Target, Immunity protein 50 from Streptomyces (possibly one domain of it): MQWITLLNNPEGINAIYLQDPPDLHGVRIHEVSLQVEGPTLKLRFDLPAHPDHPPRKWLAQKYNTVQVELSFSGLKSISLSGFGTDISTDVSLTGEDGVNVKATSAGFHLQANATTAFVSKLSAYANEL

Starting binder, a 125-residue nanobody: EVQLVESGGGLVQPGGSLRLSCAASGVTFSSYIRGWFRQAPGKGREFVATHADTAIIDRTNYADSVKGRFTISRDNAGNSVYLQMNSLRAEDTAVYYCLFIAFDGSVSSSRLDYWGQGTQVTVSS

Here is the predicted structure of the unmutated complex.
């Protein structure tokens, strides 16, 4: 719950879970993108829990995995090292002087501070179990 | 489709004030993040301000460089967003763009952000 409250548009994520959205433990990172526009950090990953209140459209397609892109705009600082084809990490957001994001695991380190954070993409797909 | 038109730019002396307006048409979502970015010559667009005004979020954020000098606001219907710029400095010279970000949680669209064409602000003695 804590991480979702730091986003400027949390309603889409809140709507697909009956209770609280999952904490971001052991999430799979698909993309880290840095853009001079803003400047902006984008972080795309799968949520670690299946949606338990999905839209009817997702049920009809048997989608079980939610993918989120978070954008951190007005980027003030960033530290990024390590990267690869298989990144699993905890992701922590905290609210001090804007929004802080930290994701650290073996071989991967990301830490950034930005003015604002929001969901820029929310989608679902069927992941083979 | 949402279309955004900025106005209110111009030439002003240091220490002066301007009020930018952004009129939106085609607004179909009940909730938006509304904001302003600016682009100085030879640079990328820089974040200036956002106002998130949704059912459960009411949050305003400013870049450190404009805090205390700039104020973001909107009309009651949310179809216009404003930027009141006071105590203007030469470094505020830029093209100012308004931005609406919409999200309904069920859309698989690759783009939820809408930008205006920009309005020039020049601060010069």
């Amino acid at each position: 719950m804590q991480w979702i409250t730091l986003l400027n548009n949390p309603e889409g994520i809140n709507a697909i879970y009956l209770q609280d959205p999952p904490d971001l433990h052991g999430v799979r990172i698909h993309e880290v993108s840095l853009q001079v526009e803003g400047p902006t950090l984008k972080l795309r990953f799968d949520l670690p829990a299946h949606p338990d209140h999905p839209p009817r459209k997702w049920l009809a397609q048997k989608y079980n995995t939610v993918q989120v892109e978070l954008s951190f705009s007005g980027l003030k600082s960033i530290s990024l090292s390590g990267f690869g084809t298989d990144i699993s990490t905890d992701v922590s957001l905290t609210g001090e002087d804007g929004v802080n994001v930290k994701a650290t695991s073996a071989g991967f380190h990301l830490q950034a501070n930005a003015t604002t954070a929001f969901v820029s993409k929310l989608s679902a797909y069927a992941n083979e179990l | 489709e949402v279309q955004l038109v900025e106005s209110g730019g111009g030439l002003v002396q240091p220490g002066g004030s301007l009020r930018l307006s952004c009129a939106a048409s085609g607004v179909t979502f009940s909730s938006y993040i509304r904001g302003w970015f600016r682009q100085a010559p030879g640079k990328g667009r820089e974040f200036v301000a956002t106002h998130a005004d949704t059912a459960i979020i009411d949050r305003t954020n400013y870049a450190d460089s404009v805090k205390g000098r700039f104020t973001i606001s909107r009309d009651n219907a949310g179809n216009s967003v404003y930027l009141q710029m006071n105590s203007l400095r030469a470094e505020d010279t830029a093209v100012y763009y308004c931005l609406f970000i919409a999200f309904d949680g069920s859309v698989s669209s690759s783009r939820l952000d809408y930008w205006g064409q920009g309005t020039q602000v020049t601060v010069s003695s």

Structures and changes in binding were all predicted by computation, and none was measured. Residues are numbered sequentially along each chain, not by an antibody scheme. Substituted positions are the binder's, and the residues they contact are the target's.

In the starting model, CDR2 lay along the target's N-terminal stretch from Thr5 to Glu11. CDR1 and CDR3 met a strand carrying target Phe118 and Leu122, while the framework contacted target Glu37, Gly38, Lys76 and Thr116. Each design was built on, and compared with, the best sequence so far, called the parent sequence.

## Design 1

Val107→Gly + Leu112→Phe changed two CDR3 residues that only grazed Leu122 and Ser120, respectively. The design ranked higher and became the parent sequence. Gly107 lay lightly against Pro55, Trp58 and Leu122, and Phe112 had no stable contact. Glycine may have helped the loop settle, but these sparse contacts did not explain the gain.

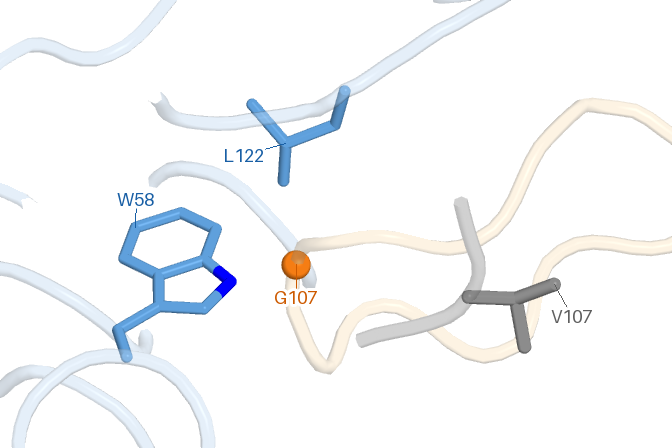
Val107→Gly near target Trp58 and Leu122, with the old side chain gray, the new residue orange and the target's residues blue. In every panel, a dashed line is a polar contact in that particular model; only those that persist from model to model count as bonds in the text.

## Design 2

Ile57→Leu + Arg59→Pro + Arg111→Tyr spanned two loops. In CDR2, Ile57 packed against Asn8 and Pro10, and Arg59 hydrogen-bonded to Asn8 and the backbone of Thr5 and Leu7. In CDR3, Arg111 rested on Ser120, near the like charge of Lys42. Predicted binding was sharply reduced, and no reliable pose emerged. Proline cannot donate arginine's hydrogen bonds, one plausible cause among the three changes.

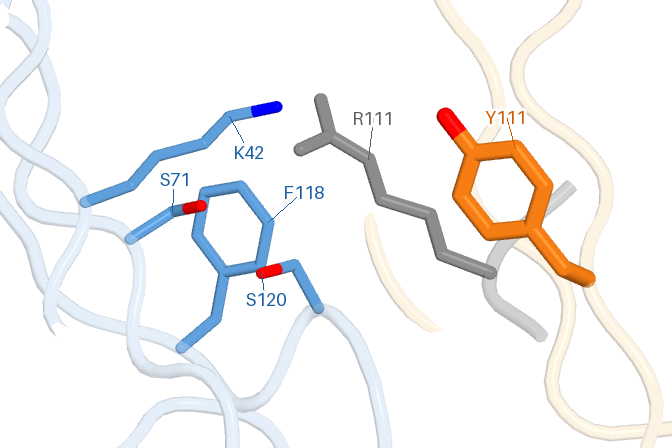
Arg111→Tyr laid onto the parent's pose, with target Lys42, Ser71, Phe118 and Ser120.

## Design 3

Arg111→Gln alone removed the positive charge beside Lys42 and shortened the side chain on Ser120. It came out far behind in the prediction. The pose shifted, Gln111 held no steady contact, and binder Ile57 left Asn8. Any relief of repulsion apparently failed to offset the lost packing.

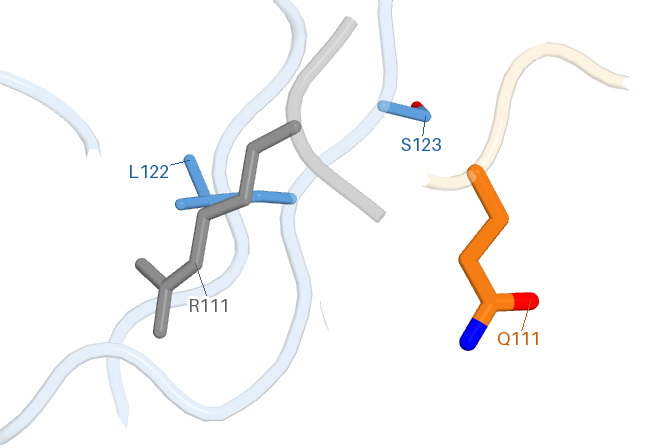
Arg111→Gln with the old binder laid onto the new pose, near target Leu122 and Ser123.

## Design 4

Thr50→Asn + Ser110→Asp + Arg111→Gln combined that substitution with two at light contacts: Thr50 in CDR2 brushed Asn8 and Thr116, and Ser110 in CDR3 brushed Ser120 and Lys121. The set was predicted to be neutral and was not kept. Asn50 retained the light contacts, Asp110 made no lasting one, and binder Asn61 lost a hydrogen bond to Asn8. Gln111 now stayed on Ser120, suggesting that its effect depended on the accompanying changes.

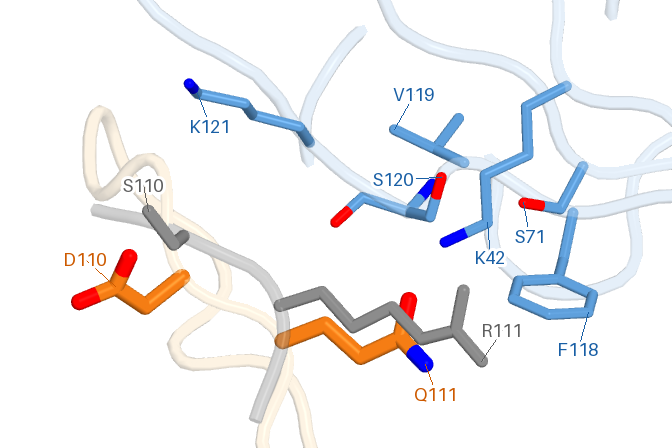
Arg111→Gln and Ser110→Asp beside target Lys42, Phe118, Ser120 and Lys121.

## Design 5

Ser31→Asp added a negative charge in CDR1, where serine had no steady target contact. The substitution was predicted to be strongly deleterious, and the binder could not be placed with confidence. Repulsion from target Glu11 was conceivable, but no contact established it.

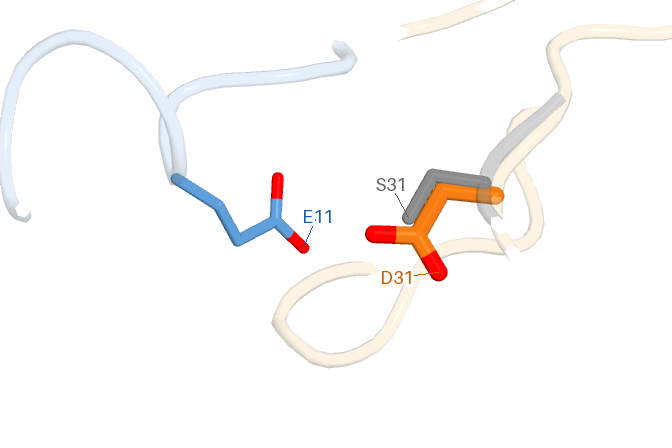
Ser31→Asp laid onto the parent's pose, with target Glu11.

## Design 6

Ser110→Leu put a hydrophobic side chain where serine skimmed Ser120 and Lys121. The design ranked far lower. Leu110 packed against Trp58 and Leu122 and formed a backbone hydrogen bond with Leu122, but in a different pose. Its local fit probably came at the expense of the wider interface.

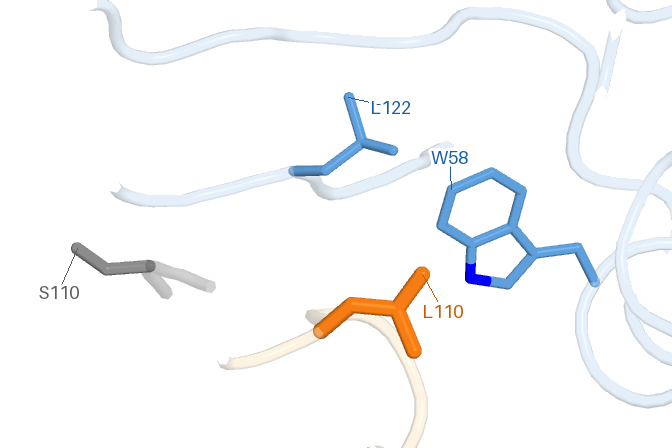
Ser110→Leu with the old binder laid onto the new pose, beside target Trp58 and Leu122.

## Design 7

Thr50→Ile + Ile56→Phe + Arg59→Leu made CDR2 more hydrophobic. Thr50 had grazed Asn8 and Thr116, Ile56 had packed on Pro10 and Glu11 with a backbone hydrogen bond to the latter, and Arg59 had bonded to Thr5, Leu7 and Asn8. Predicted binding fell steeply, with no dependable pose. Lost hydrogen bonds or crowding by phenylalanine could have been responsible.

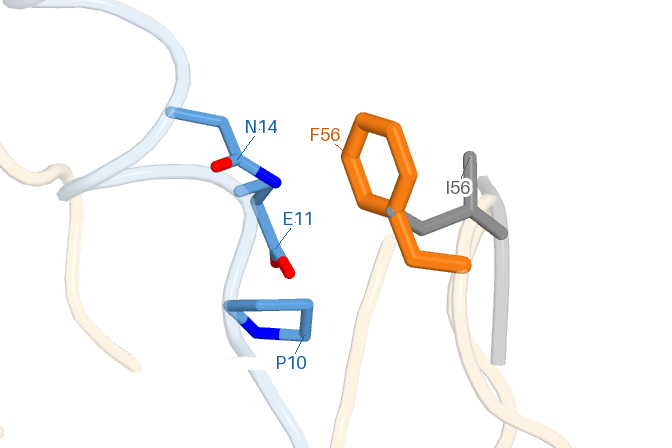
Ile56→Phe near target Pro10, Glu11 and Asn14.

## Design 8

Arg59→Ser + Arg111→Trp replaced both the arginine bonded to the N-terminal stretch and the one resting on Ser120. This pair came out far behind in the prediction and yielded no trustworthy complex. Serine was probably too short for Arg59's partners, and tryptophan may have been too bulky.

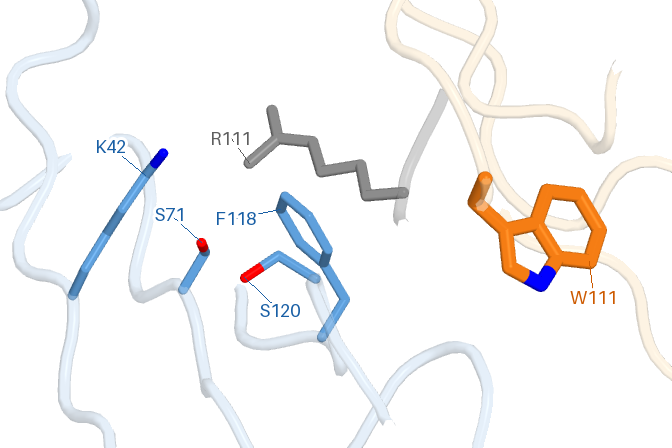
Arg111→Trp laid onto the parent's pose, with target Lys42, Ser71, Phe118 and Ser120.

## Design 9

Gly105→Pro constrained a CDR3 position with no persistent contact. Predicted binding was essentially unchanged, and the parent sequence stayed. Pro105 just reached Gly12 and Pro55, so the loop seemed to tolerate the ring without profiting from it.

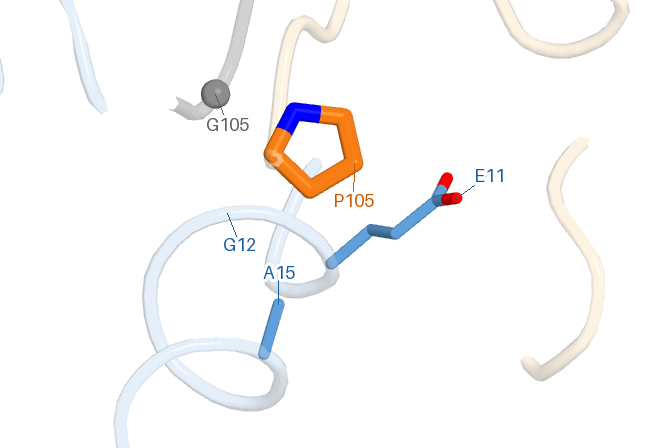
Gly105→Pro near target Glu11, Gly12 and Ala15.

## Design 10

Thr50→Asn + Ala55→Pro + Arg111→Gln altered the light contact with Asn8 and Thr116, a CDR2 backbone hydrogen bond to Glu11, and the residue between Ser120 and Lys42. Predicted binding was improved, and all three entered the parent sequence.

Gln111 packed on Ser120 and added a backbone-to-backbone hydrogen bond with it. Asn50 kept its light contacts, Pro55 merely brushed Glu11, and binder Asn61 again lost its bond to Asn8. Proline may have stiffened CDR2 while glutamine paired with the strand without repelling Lys42. Given designs 3 and 4, the credit belonged to the combination.

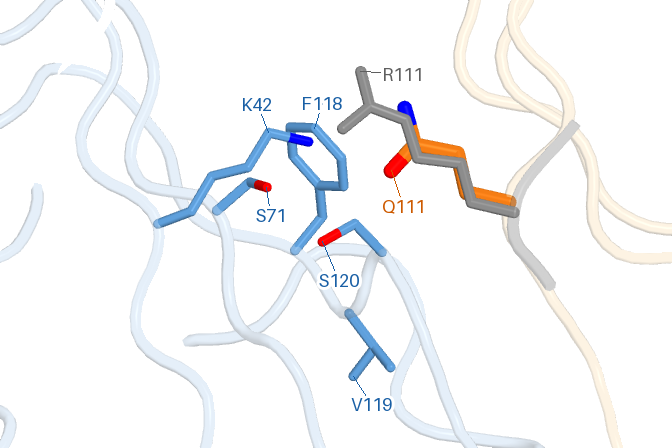
Arg111→Gln beside target Lys42, Phe118, Val119 and Ser120.

## Design 11

Ile57→Val + Arg59→Ser + Ser109→Val changed the packing on Asn8 and Pro10, the arginine's hydrogen bonds, and a CDR3 residue paired through its backbone with Leu122. The design ranked lower. Val57 preserved the packing, but Ser59 hardly reached Asn8. Val109 packed on Leu122 without the backbone bond, and binder Gln111 lost its bond to Ser120. Weaker anchoring of both loops was the likely cost.

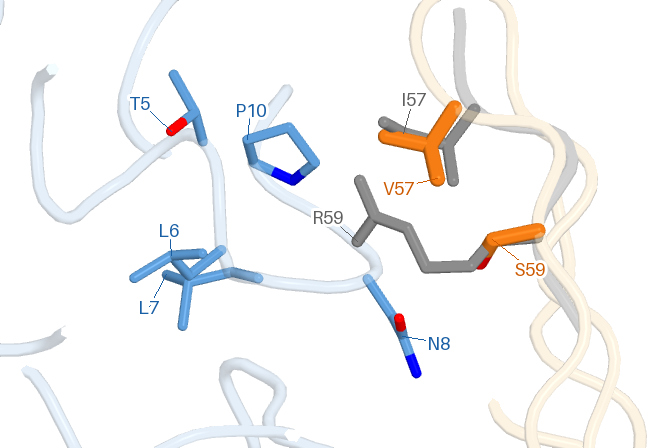
Ile57→Val and Arg59→Ser along target Thr5, Leu7, Asn8 and Pro10.

## Design 12

Ile57→Val + Arg59→Pro replaced two CDR2 residues that together held Thr5, Leu7, Asn8 and Pro10. The pair was predicted to be deleterious. Neither new residue kept a steady contact, and binder Ile56 came off Glu11. Binder Thr54 gained a bond to the Asn8 backbone and Phe103 reached Lys121, apparently too little to compensate.

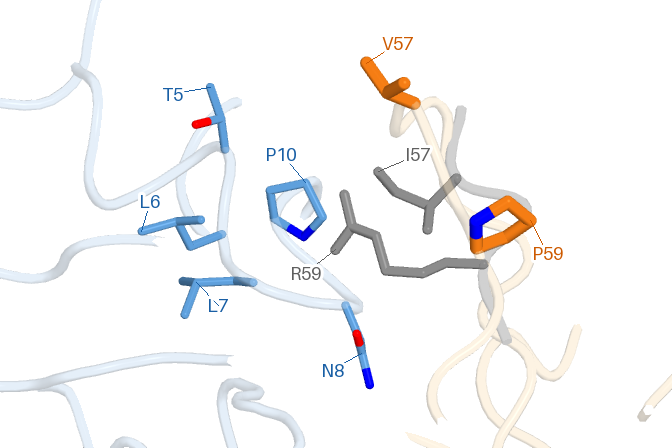
Arg59→Pro and Ile57→Val along target Thr5, Leu7, Asn8 and Pro10.

## Design 13

Arg59→Phe + Ser108→Val exchanged the hydrogen-bonding arginine and a CDR3 serine lying against Trp58. Predicted binding was greatly reduced, and the pose was uncertain. A phenyl ring offers no donors for Arg59's partners, though valine may also have contributed.

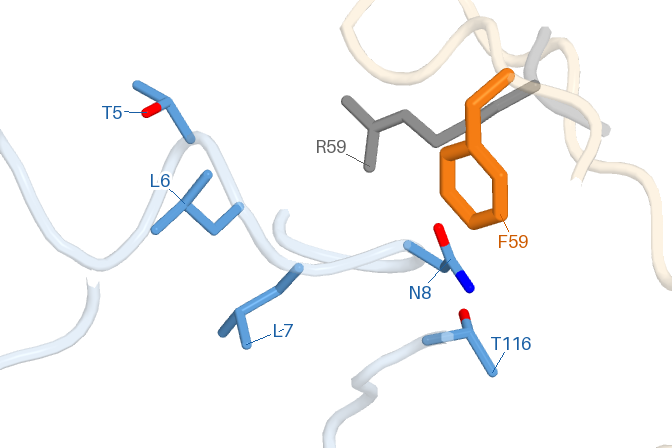
Arg59→Phe laid onto the parent's pose, with target Thr5, Leu7, Asn8 and Thr116.

## Design 14

Ser109→Ala removed the hydroxyl from the residue whose backbone bonded to Leu122. The design ranked about level with the parent sequence and was set aside. Ala109 only skimmed Lys121 and Leu122, and binder Arg45 lost a salt bridge to Glu37. Neither that bridge nor the backbone bond appeared essential here.

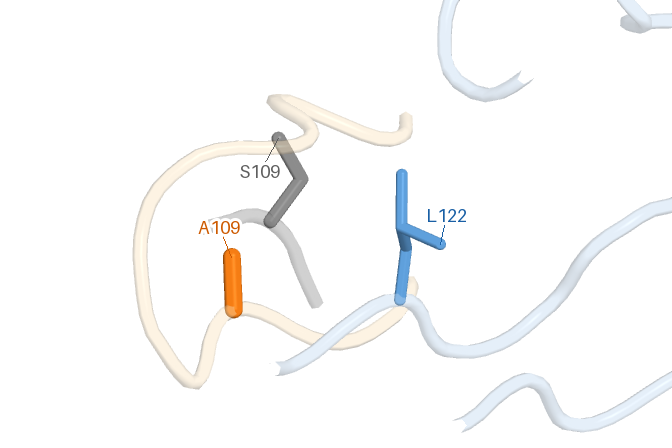
Ser109→Ala beside target Leu122.

## Design 15

Ser108→Glu placed a longer, charged side chain at the contact with Trp58. It came out ahead in the prediction and was carried into the parent sequence. Glu108 packed against Ser123 instead. Its reach may have suited this polar part of the strand, but no salt bridge appeared to account for the gain.

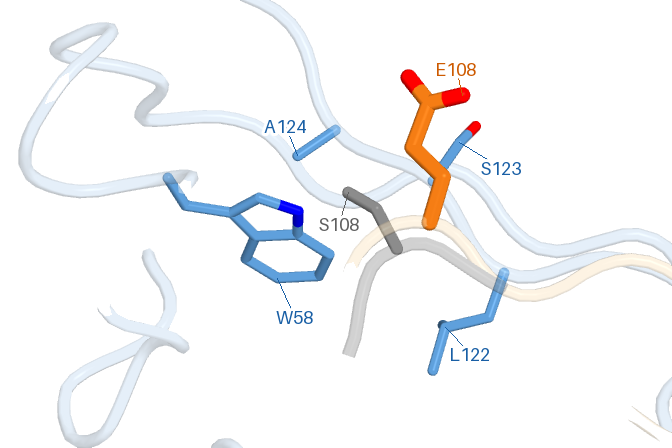
Ser108→Glu among target Trp58, Leu122, Ser123 and Ala124.

## Design 16

Ile57→Trp + Phe103→Leu enlarged the residue on Asn8 and Pro10 and shrank the CDR3 residue covering Asn9, Val119 and Ser120. The design ranked much lower. Trp57 additionally reached Thr5, but Leu103 kept only Val119. Binder Phe47 gained packing on Gly38, while Ile56 left Glu11 and Arg59 lost its bond to Asn8. Tryptophan may have displaced its neighbors, and leucine probably covered too little surface.

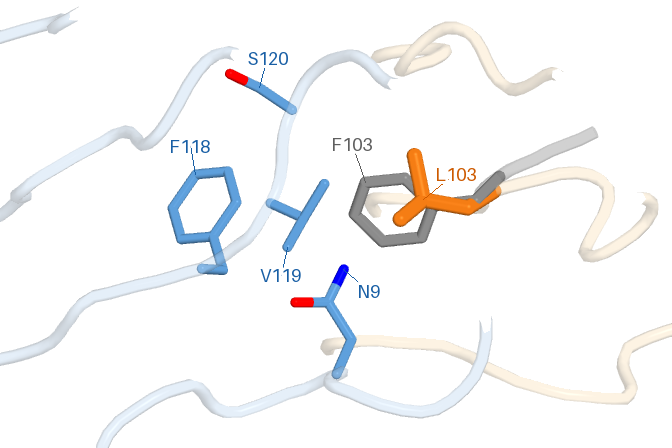
Phe103→Leu beside target Asn9, Phe118, Val119 and Ser120.

## Design 17

Ile57→Leu + Arg59→Asn moved the branch point of the side chain on Asn8 and Pro10 and shortened the donor to Thr5, Leu7 and Asn8. Predicted binding was reduced. Both positions lost steady contact, and binder Ile56 left Glu11. Polarity without arginine's reach seemed insufficient, although leucine's shape could also have mattered.

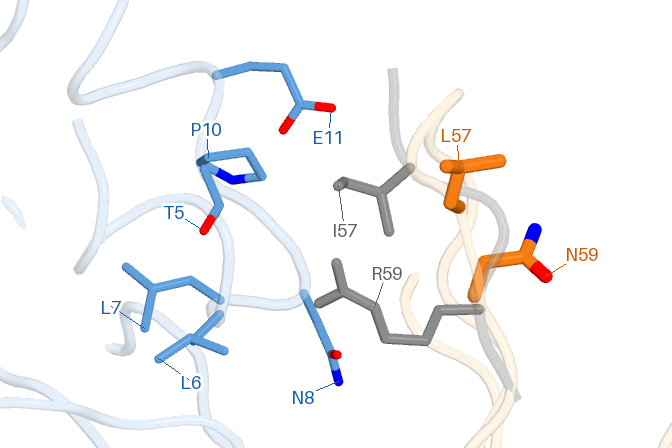
Arg59→Asn and Ile57→Leu along target Thr5, Leu7, Asn8, Pro10 and Glu11.

## Design 18

Ile57→Val + Arg59→Trp trimmed the contact residue at Asn8 and Pro10 and put an indole in place of the hydrogen-bonding arginine. The pair was predicted to be highly deleterious. Val57 retained its packing, and Trp59 lay on Leu7 and Asn8 without hydrogen bonds. Binder Glu108 gained a salt bridge to target Lys57, while Gln111 lost its backbone bond to Ser120. Aromatic packing seemed a poor replacement for the polar network.

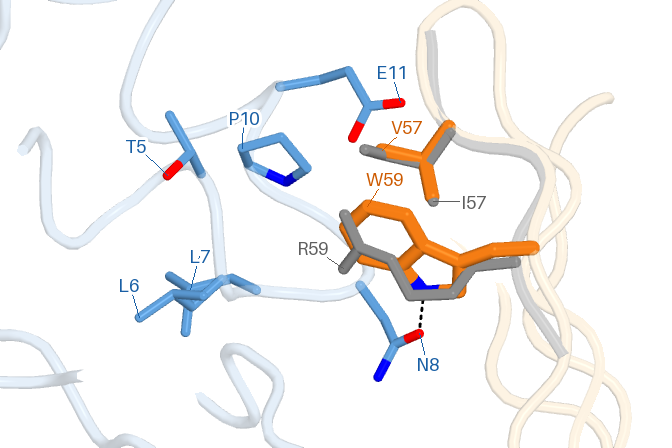
Arg59→Trp and Ile57→Val along target Thr5, Leu7, Asn8, Pro10 and Glu11.

## The resulting binder

Design 15 was the best overall: EVQLVESGGGLVQPGGSLRLSCAASGVTFSSYIRGWFRQAPGKGREFVANHADTPIIDRTNYADSVKGRFTISRDNAGNSVYLQMNSLRAEDTAVYYCLFIAFDGSGESSQFDYWGQGTQVTVSS

It carried Thr50→Asn + Ala55→Pro + Val107→Gly + Ser108→Glu + Arg111→Gln + Leu112→Phe. It ranked far higher than the starting binder, with a confidently predicted interface.

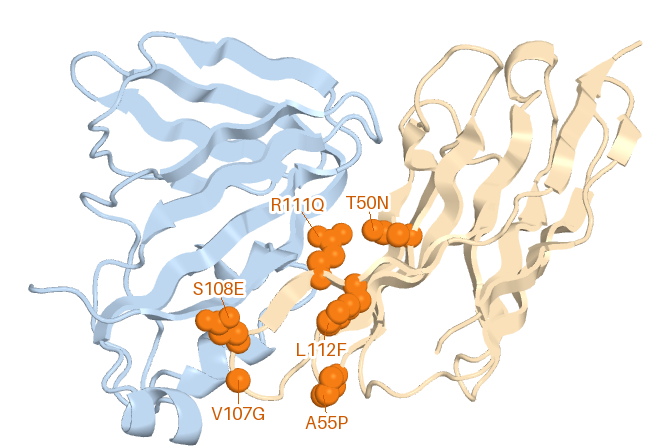
The final complex, with the target pale blue, the binder pale orange and the side chains that differ from the start as orange spheres.

## What the predictions favored

Along the target's N-terminal stretch, the predictions favored a long hydrogen-bond donor, binder Arg59, reaching Thr5, Leu7 and Asn8. Every design replacing it ranked lower, although none changed it alone. Aliphatic Ile56 and Ile57 covered target Pro10, and binder Thr54 bonded to Glu11.

On the target's strand, the best model had hydrophobic Ile33 and Ile101 against Phe118, and aromatic Phe103 across Asn9, Val119 and Ser120. Binder Ser109 and Gln111 paired through their backbones with Leu122 and Ser120, although alanine was tolerated at 109 and glutamine was favored only in combination. Glu108, lying on target Ser123, was the only substitution predicted to be beneficial on its own.

The framework contacts were never varied, so their importance remained untested. Binder Phe37, Arg45 and Phe47 gathered around target Glu37 and Gly38, Asn61 bonded to Thr116, and Asp64 formed a salt bridge with Lys76.

The predictions argued against aspartate at binder position 31, leucine at 110 and an isolated Arg111→Gln. They also disfavored the combinations that put bulky aromatics at 56, 57, 59 or 111, or leucine at 103. New local contacts tended not to pay when the pose moved or the existing hydrogen bonds were lost.